Q: The target is a SpoIIAA-like protein from Hymenobacter.

Target sequence: MRQQFQNPTGTTFLITEFDQQNNWIYNNWQGLLTMENIQQGSYGILDIIQQSQCPYLLTDNTHLLGSWKHGNDWLEKVWIPQALAAGMTYYAHVKAPGVFGQASVEDMHLRVGSRLPLQLFDEMEDAVAWLREMQALDAKNQGPVSLI

Starting minibinder: MLETIKILLPTITGYAKELLELENQPNKSKKTKERIKELIDIIEFLQGKLQEASKQYPKEQAQ

The two are predicted to dock like this:
């Protein structure tokens, strides 16, 4: 399960993929994002959540440029409720560099507060470690296969 | 509107990459700090234009 999204210029702005080996959905956002890019890409991610039934998301924003703050109202009010309803439970967000990336994620955090299962990371390695911890906790809560 | 998007995307991308390079420099000169401020203003303005163009592009393609 993999989708790739391109601008009218032919450049890729999102790759979204169910990583079966690691059991998470990997989202790689790239470059400058229009509102249409954010909506199209986010619905693509929602499709992968629904098809895979995977509750673990790893969103890599390290290659984003400029502001994506203009999408935050729609993400808060439209996409996030649908993603939660579809089963999204853990969302690791690796932050974009620079002043625009920082401003965009701060605006998102102010909008959603504690309602979103969003965990912010500066480094990919820390996001991966957090998701593995959450997976280990979930496996423990499900327990071993019943003998009965 | 498509032609506007095709011009603005690479243009803003160039400015945004320059900004990141300057933001990562240690010991920034006064001239570098002034350029950073200029780039922020330019990028904000041009992203606004890009957003207006992208609104019209989906509307025209819905036909």
């Amino acid at each position: 399960m993999r989708q790739q999204f391109q601008n009218p210029t032919g450049t890729t702005f999102l790759i979204t993929e169910f990583d079966q080996q690691n059991n998470w959905i990997y989202n790689n956002w790239q470059g400058l994002l229009t509102m249409e890019n954010i909506q199209q890409g986010s619905y693509g991610i929602l499709d992968i959540i629904q098809q895979s039934q995977c509750p673990y998301l790893l969103t890599d924003n390290t290659h984003l440029l400029g502001s994506w703050k203009h999408g935050n109202d729609w993400l808060e009010k439209v996409w996030i409720p649908q993603a939660l309803a579809a089963g999204m439970t853990y969302y690791a967000h690796v932050k974009a560099p620079g002043v625009f990336g920082q401003a965009s994620v701060e605006d998102m955090h102010l909008r959603v507060g504690s309602r979103l299962p969003l965990q912010l990371f500066d480094e990919m390695e820390d996001a991966v470690a957090w998701l593995r911890e959450m997976q280990a906790l979930d496996a423990k809560n499900q327990g071993p296969v019943s003998l009965i | 509107m498509l032609e506007t998007i095709k011009i603005l995307l690479p243009t803003i991308t160039g400015y945004a990459k320059e900004l990141l390079e300057l933001e990562n420099q240690p010991n920034k000169s006064k001239k570098t700090k002034e350029r950073i401020k200029e780039l922020i203003d330019i990028i904000e303005f041009l992203q606004g234009k890009l957003q207006e163009a992208s609104k019209q592009y989906p509307k025209e393609q819905a036909q």

A: All structures and effects here are computed predictions, judged at the binding interface, rather than measurements.

Q: Is the binder mutant I12->F + Q51->S a downgrade from the starting design, our initial reference?

A: Yes, a large predicted downgrade. In the reference, I12 on helix 1 rests against target L32, and Q51 on helix 2 hydrogen-bonds to the backbone of target M35. The mutant cannot be placed reliably, so its contacts are unknown.

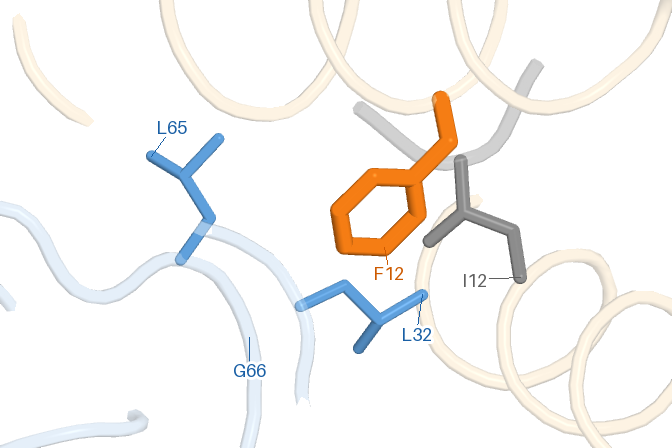
I12->F near target L32, L65 and G66, with the old side chain gray, the new one orange and target residues blue. In every panel, a dashed line is a polar contact in that particular model; the description keeps to bonds found in a majority of the models.

Q: Would you keep L9->F + G14->A or drop it?

A: Keep it; predicted binding improves, making it the reference. On helix 1, F9 retains leucine's contacts with target N7, T9 and L32 and also reaches T34. Position 14 has no lasting contact either way, though alanine may steady the helix. Either mutation could be responsible.

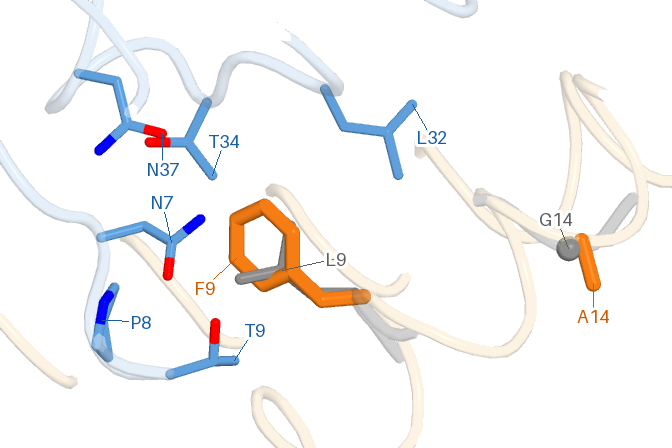
L9->F + G14->A, shown with target N7, T9, L32 and T34.

Q: Which direction does affinity move with E23->D + I40->L?

A: Sharply downward, in the prediction. Binder E23, on helix 1, hydrogen-bonds to the backbone of target V99, which the shorter aspartate apparently cannot reach. On helix 2, I40 lies against target V99 and F100, whereas leucine only grazes V99.

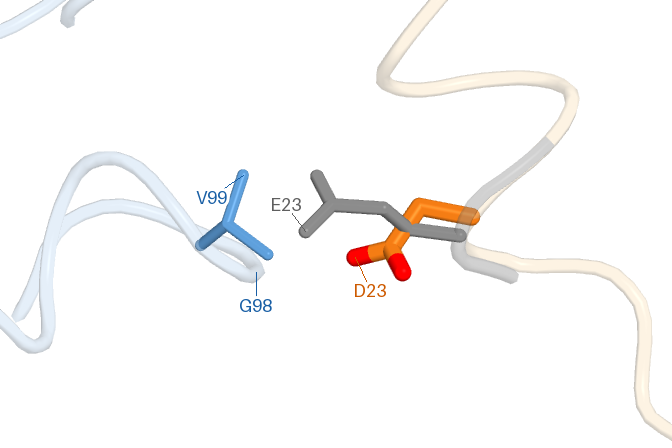
E23->D beside target G98 and V99.

Q: Is binding lost with T4->V + K17->I?

A: No, it's predicted to be about the same, and the reference stays. Both sit on helix 1. Position 4 makes no stable contact before or after, while isoleucine at 17 gives up most of lysine's contact with target L65.

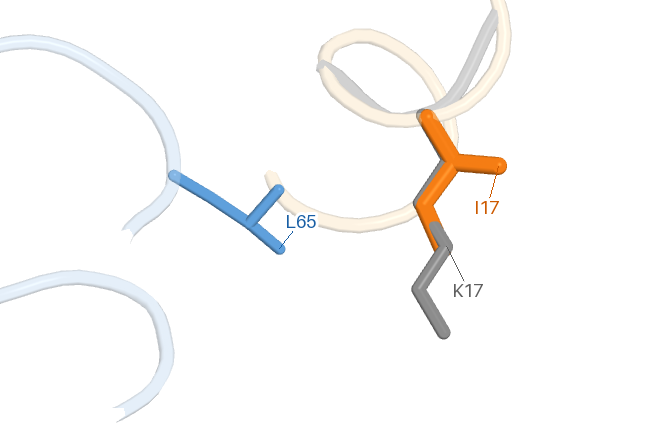
K17->I beside target L65.

Q: Before I order K17->I + P58->A, does it hurt binding?

A: No, it's predicted to help, and it becomes the reference. Binder I17 has no lasting contact with target L65, and position 58 only skims target E36 either way. Since K17->I also appears in the neutral pair, removing proline from helix 2 is the likelier cause, perhaps by stabilizing it.

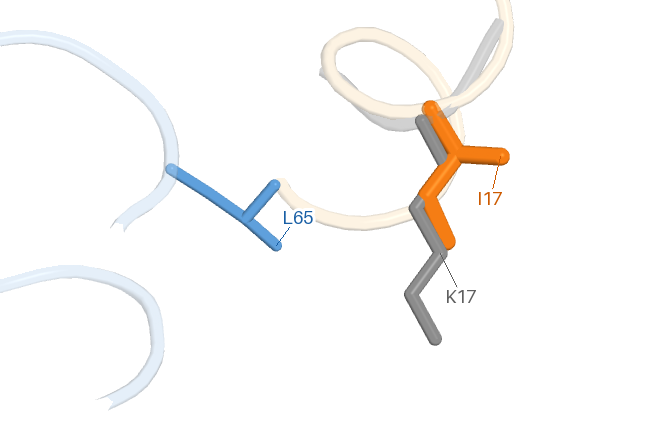
K17->I, shown with target L65.

Q: We're deciding what to keep, so should I5->L + F9->E bind worse than the reference?

A: No, it's expected to bind better, and both mutations carry forward. Binder E9 trades the ring's contacts with target L32 and T34 for hydrogen bonds to target T9 and T11, loop threonines whose hydroxyls suit a carboxylate. Nearby, L5 settles against target P8, where isoleucine only brushed T9. Both may contribute.

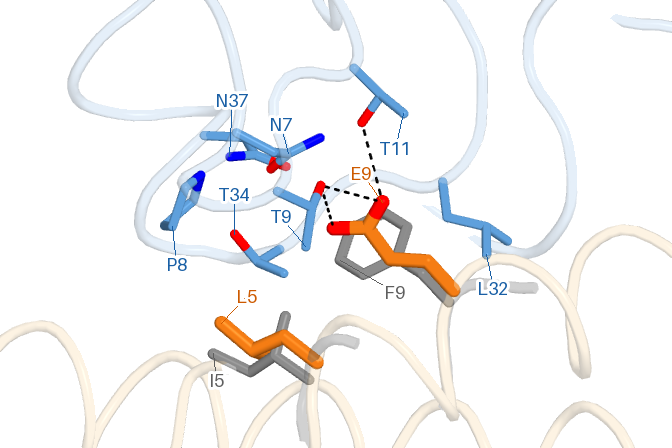
I5->L + F9->E near target N7, P8, T9 and T11.

Q: Should L5->T + Q51->K count as a downgrade?

A: Yes, a large one by prediction. Binder T5 loses target P8. Binder Q51 hydrogen-bonds to target E36 as well as the M35 backbone, whereas lysine makes neither bond and hardly reaches target H70. An amide, able to both donate and accept hydrogen bonds, seems better suited here.

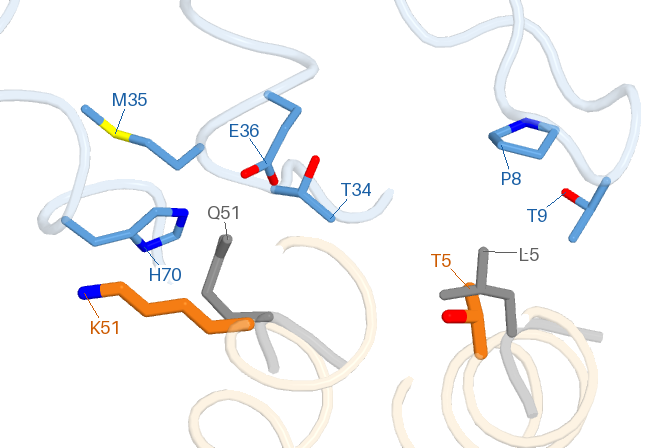
L5->T + Q51->K with target P8, M35, E36 and H70.

Q: Keep or drop E44->D + L50->P?

A: Drop it; modelled binding suffers badly, and no dependable arrangement emerges. In the reference, binder E44 leans on target F100, and binder L50 on target L32 and T34. Both sit in helix 2, which proline, lacking a backbone NH, may disrupt.

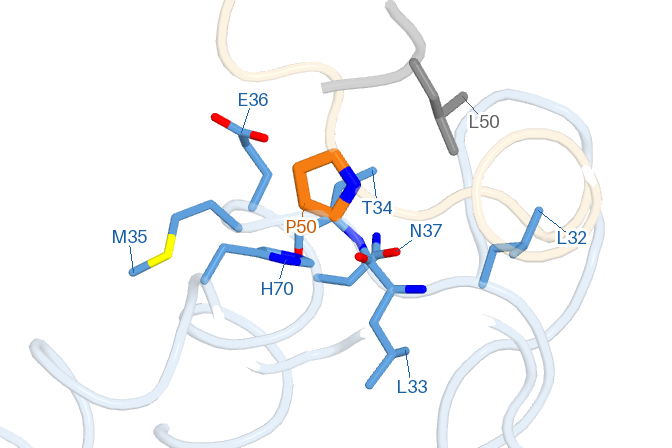
L50->P laid onto the reference's pose, near target L32 and T34.

Q: Where does affinity go with L20->V + E23->D?

A: Downward, as modelled. Binder L20, on helix 1, meets target P97, which valine scarcely reaches. Aspartate again loses the backbone bond to target V99. Both side chains are probably too short.

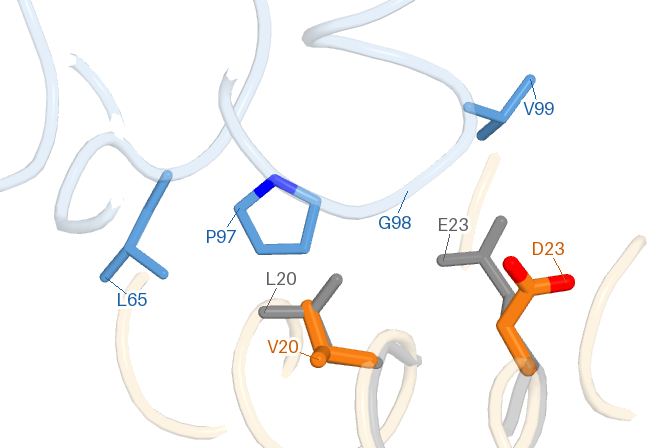
L20->V + E23->D beside target P97, G98 and V99.

Q: Do we lose binding with E9->R + L50->V?

A: Yes, predicted binding declines steeply. The mutant has no reliable placement, so explanations are tentative. Arginine reverses the charge facing target T9 and T11, while valine offers less reach toward target L32 and T34 and favors helices less than leucine.

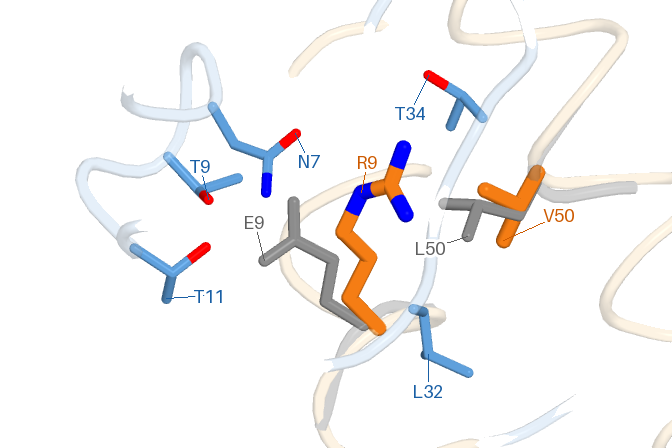
E9->R + L50->V overlaid on the reference's pose, near target T9, T11, L32 and T34.

Q: Before E9->M + E44->Y goes on the order sheet, does it hurt?

A: Yes, computed binding suffers greatly. Binder M9 still touches target N7 and T9 but loses the hydrogen bonds to T9 and T11, a plausible cause. Binder Y44 keeps contact with target F100, though it may share the blame. Binder Q51 also shifts from target M35 and E36 toward L33 and H70.

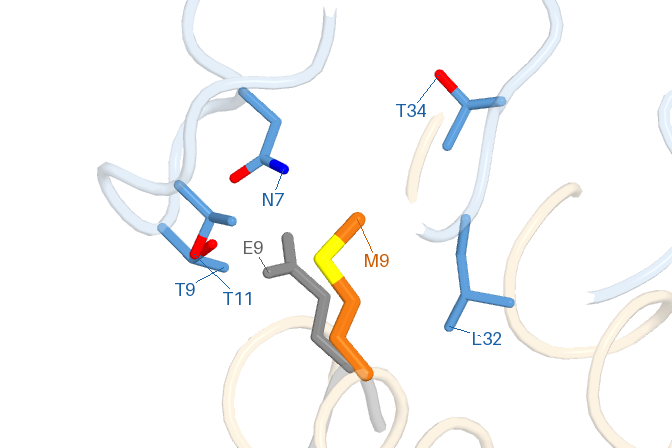
E9->M beside target N7, T9 and T11.

Q: May I ask whether L2->Y + I43->L should bind worse than the reference?

A: Yes, it's predicted to be worse. Binder position 2, early in helix 1, still meets target P8 and T9, and position 43, on helix 2, still meets target F100. Binder L5 loses target P8, but otherwise the contacts explain little.

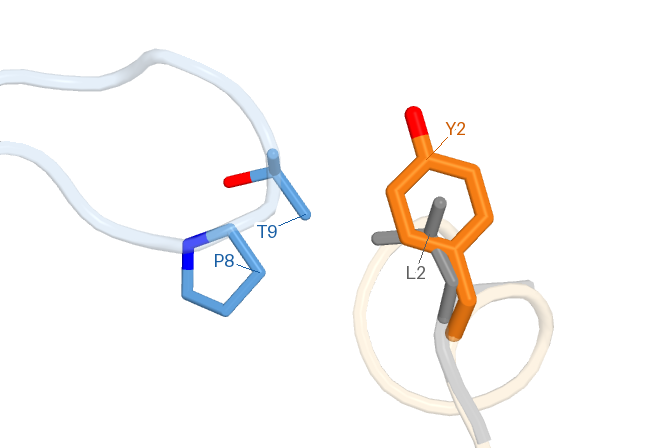
L2->Y beside target P8 and T9.

Q: Is T13->Y + I43->N a step down?

A: Yes, a predicted step down. On helix 1, Y13 keeps threonine's contact with target L65 and adds target L32. Binder N43 still meets target F100, but a polar amide probably suits that ring less than isoleucine does. Binder Q51 again loses its bond to target E36 and turns toward L33 and H70.

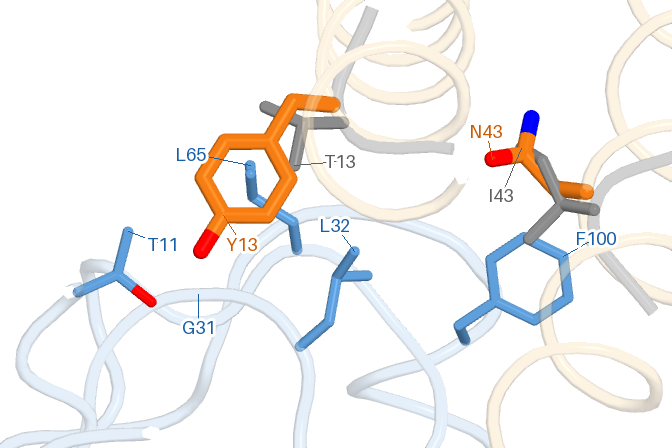
T13->Y + I43->N with target L32, L65 and F100.

Q: Would you keep Q51->S + S54->T?

A: Drop it; predicted binding suffers. Binder S51, probably too short, loses glutamine's hold on target T34, M35 and E36. A turn further along helix 2, S54 hydrogen-bonds to target T34 and E36, while threonine touches both without bonding.

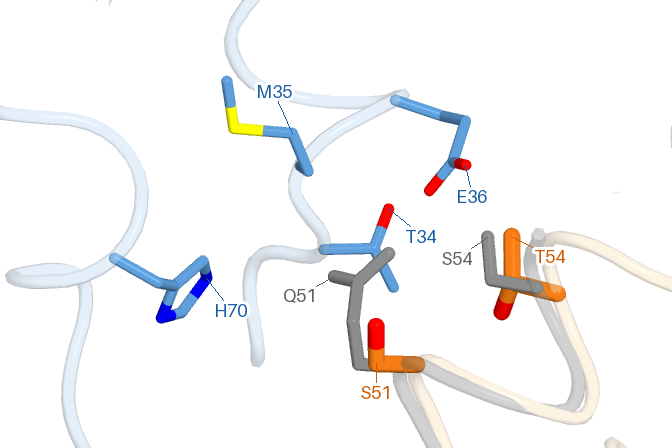
Q51->S + S54->T near target T34, M35 and E36.

Q: Which way does E23->L + Q51->F move affinity?

A: Downward, in the model. Binder L23 still touches target V99, and binder F51 target M35, but neither side chain can hydrogen-bond. Nonpolar contact seems a poor substitute for the bonds to target E36 and the V99 and M35 backbones.

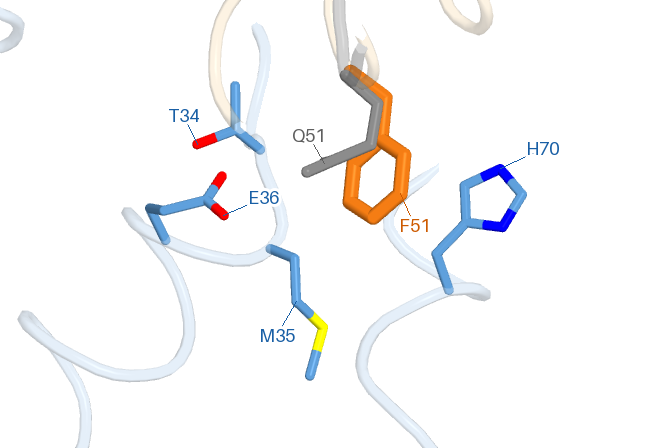
Q51->F near target T34, M35 and E36.

Q: Is binding lost with L19->I + L50->Y?

A: Yes, it's expected to decline. Binder L19, on helix 1, sits against target F100, whereas isoleucine only grazes V99 and F100. Binder Y50 retains target T34 but loses L32. Leucine's shape may fit better at both sites.

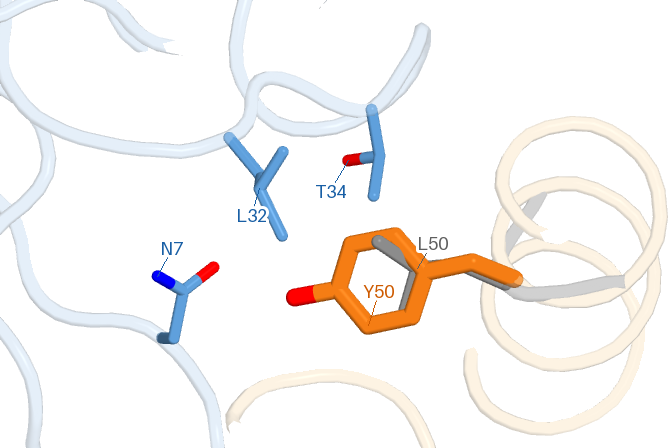
L50->Y near target N7, L32 and T34.

Q: Which design is best overall?

A: The one carrying I5->L + L9->E + G14->A + K17->I + P58->A, which is predicted to bind far better than the start, with a confidently modelled interface.

Its sequence: MLETLKILEPTITAYAIELLELENQPNKSKKTKERIKELIDIIEFLQGKLQEASKQYAKEQAQ

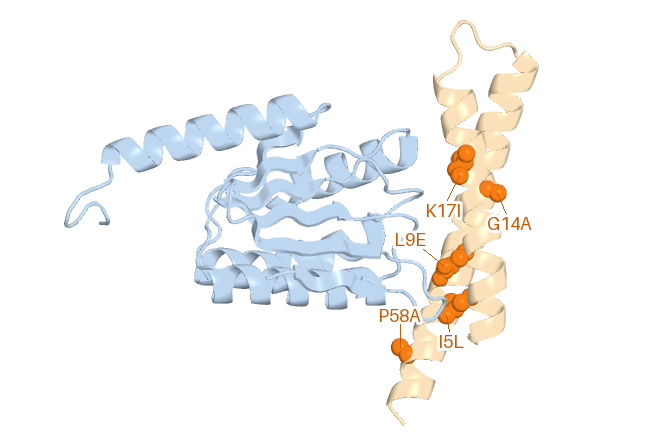
The whole final complex, with the target pale blue, the binder pale orange and side chains that differ from the start as orange spheres.

Q: What does this target want from a binder?

A: The predictions favor well-placed hydrogen bonds: binder E9 to target T9 and T11, binder E23 to the target V99 backbone, and binder Q51 and S54 to the target's T34 to E36 stretch. Binder Q47, never varied, bonds to the target S67 backbone.

Around these, they favor aliphatic packing: binder L2 and L5 on target P8, binder I12 and L50 on target L32, binder L20 on target P97, and binder L19, I40 and I43 on target F100. Alanine in place of helical glycine or proline also appears in improved designs.

They disfavor shortening E23 or Q51, swapping the binder's hydrogen-bonding residues for nonpolar or positive ones, putting proline at position 50, and reshaping its nonpolar side chains around target F100. Because the mutations come in pairs, each single-position preference remains an inference.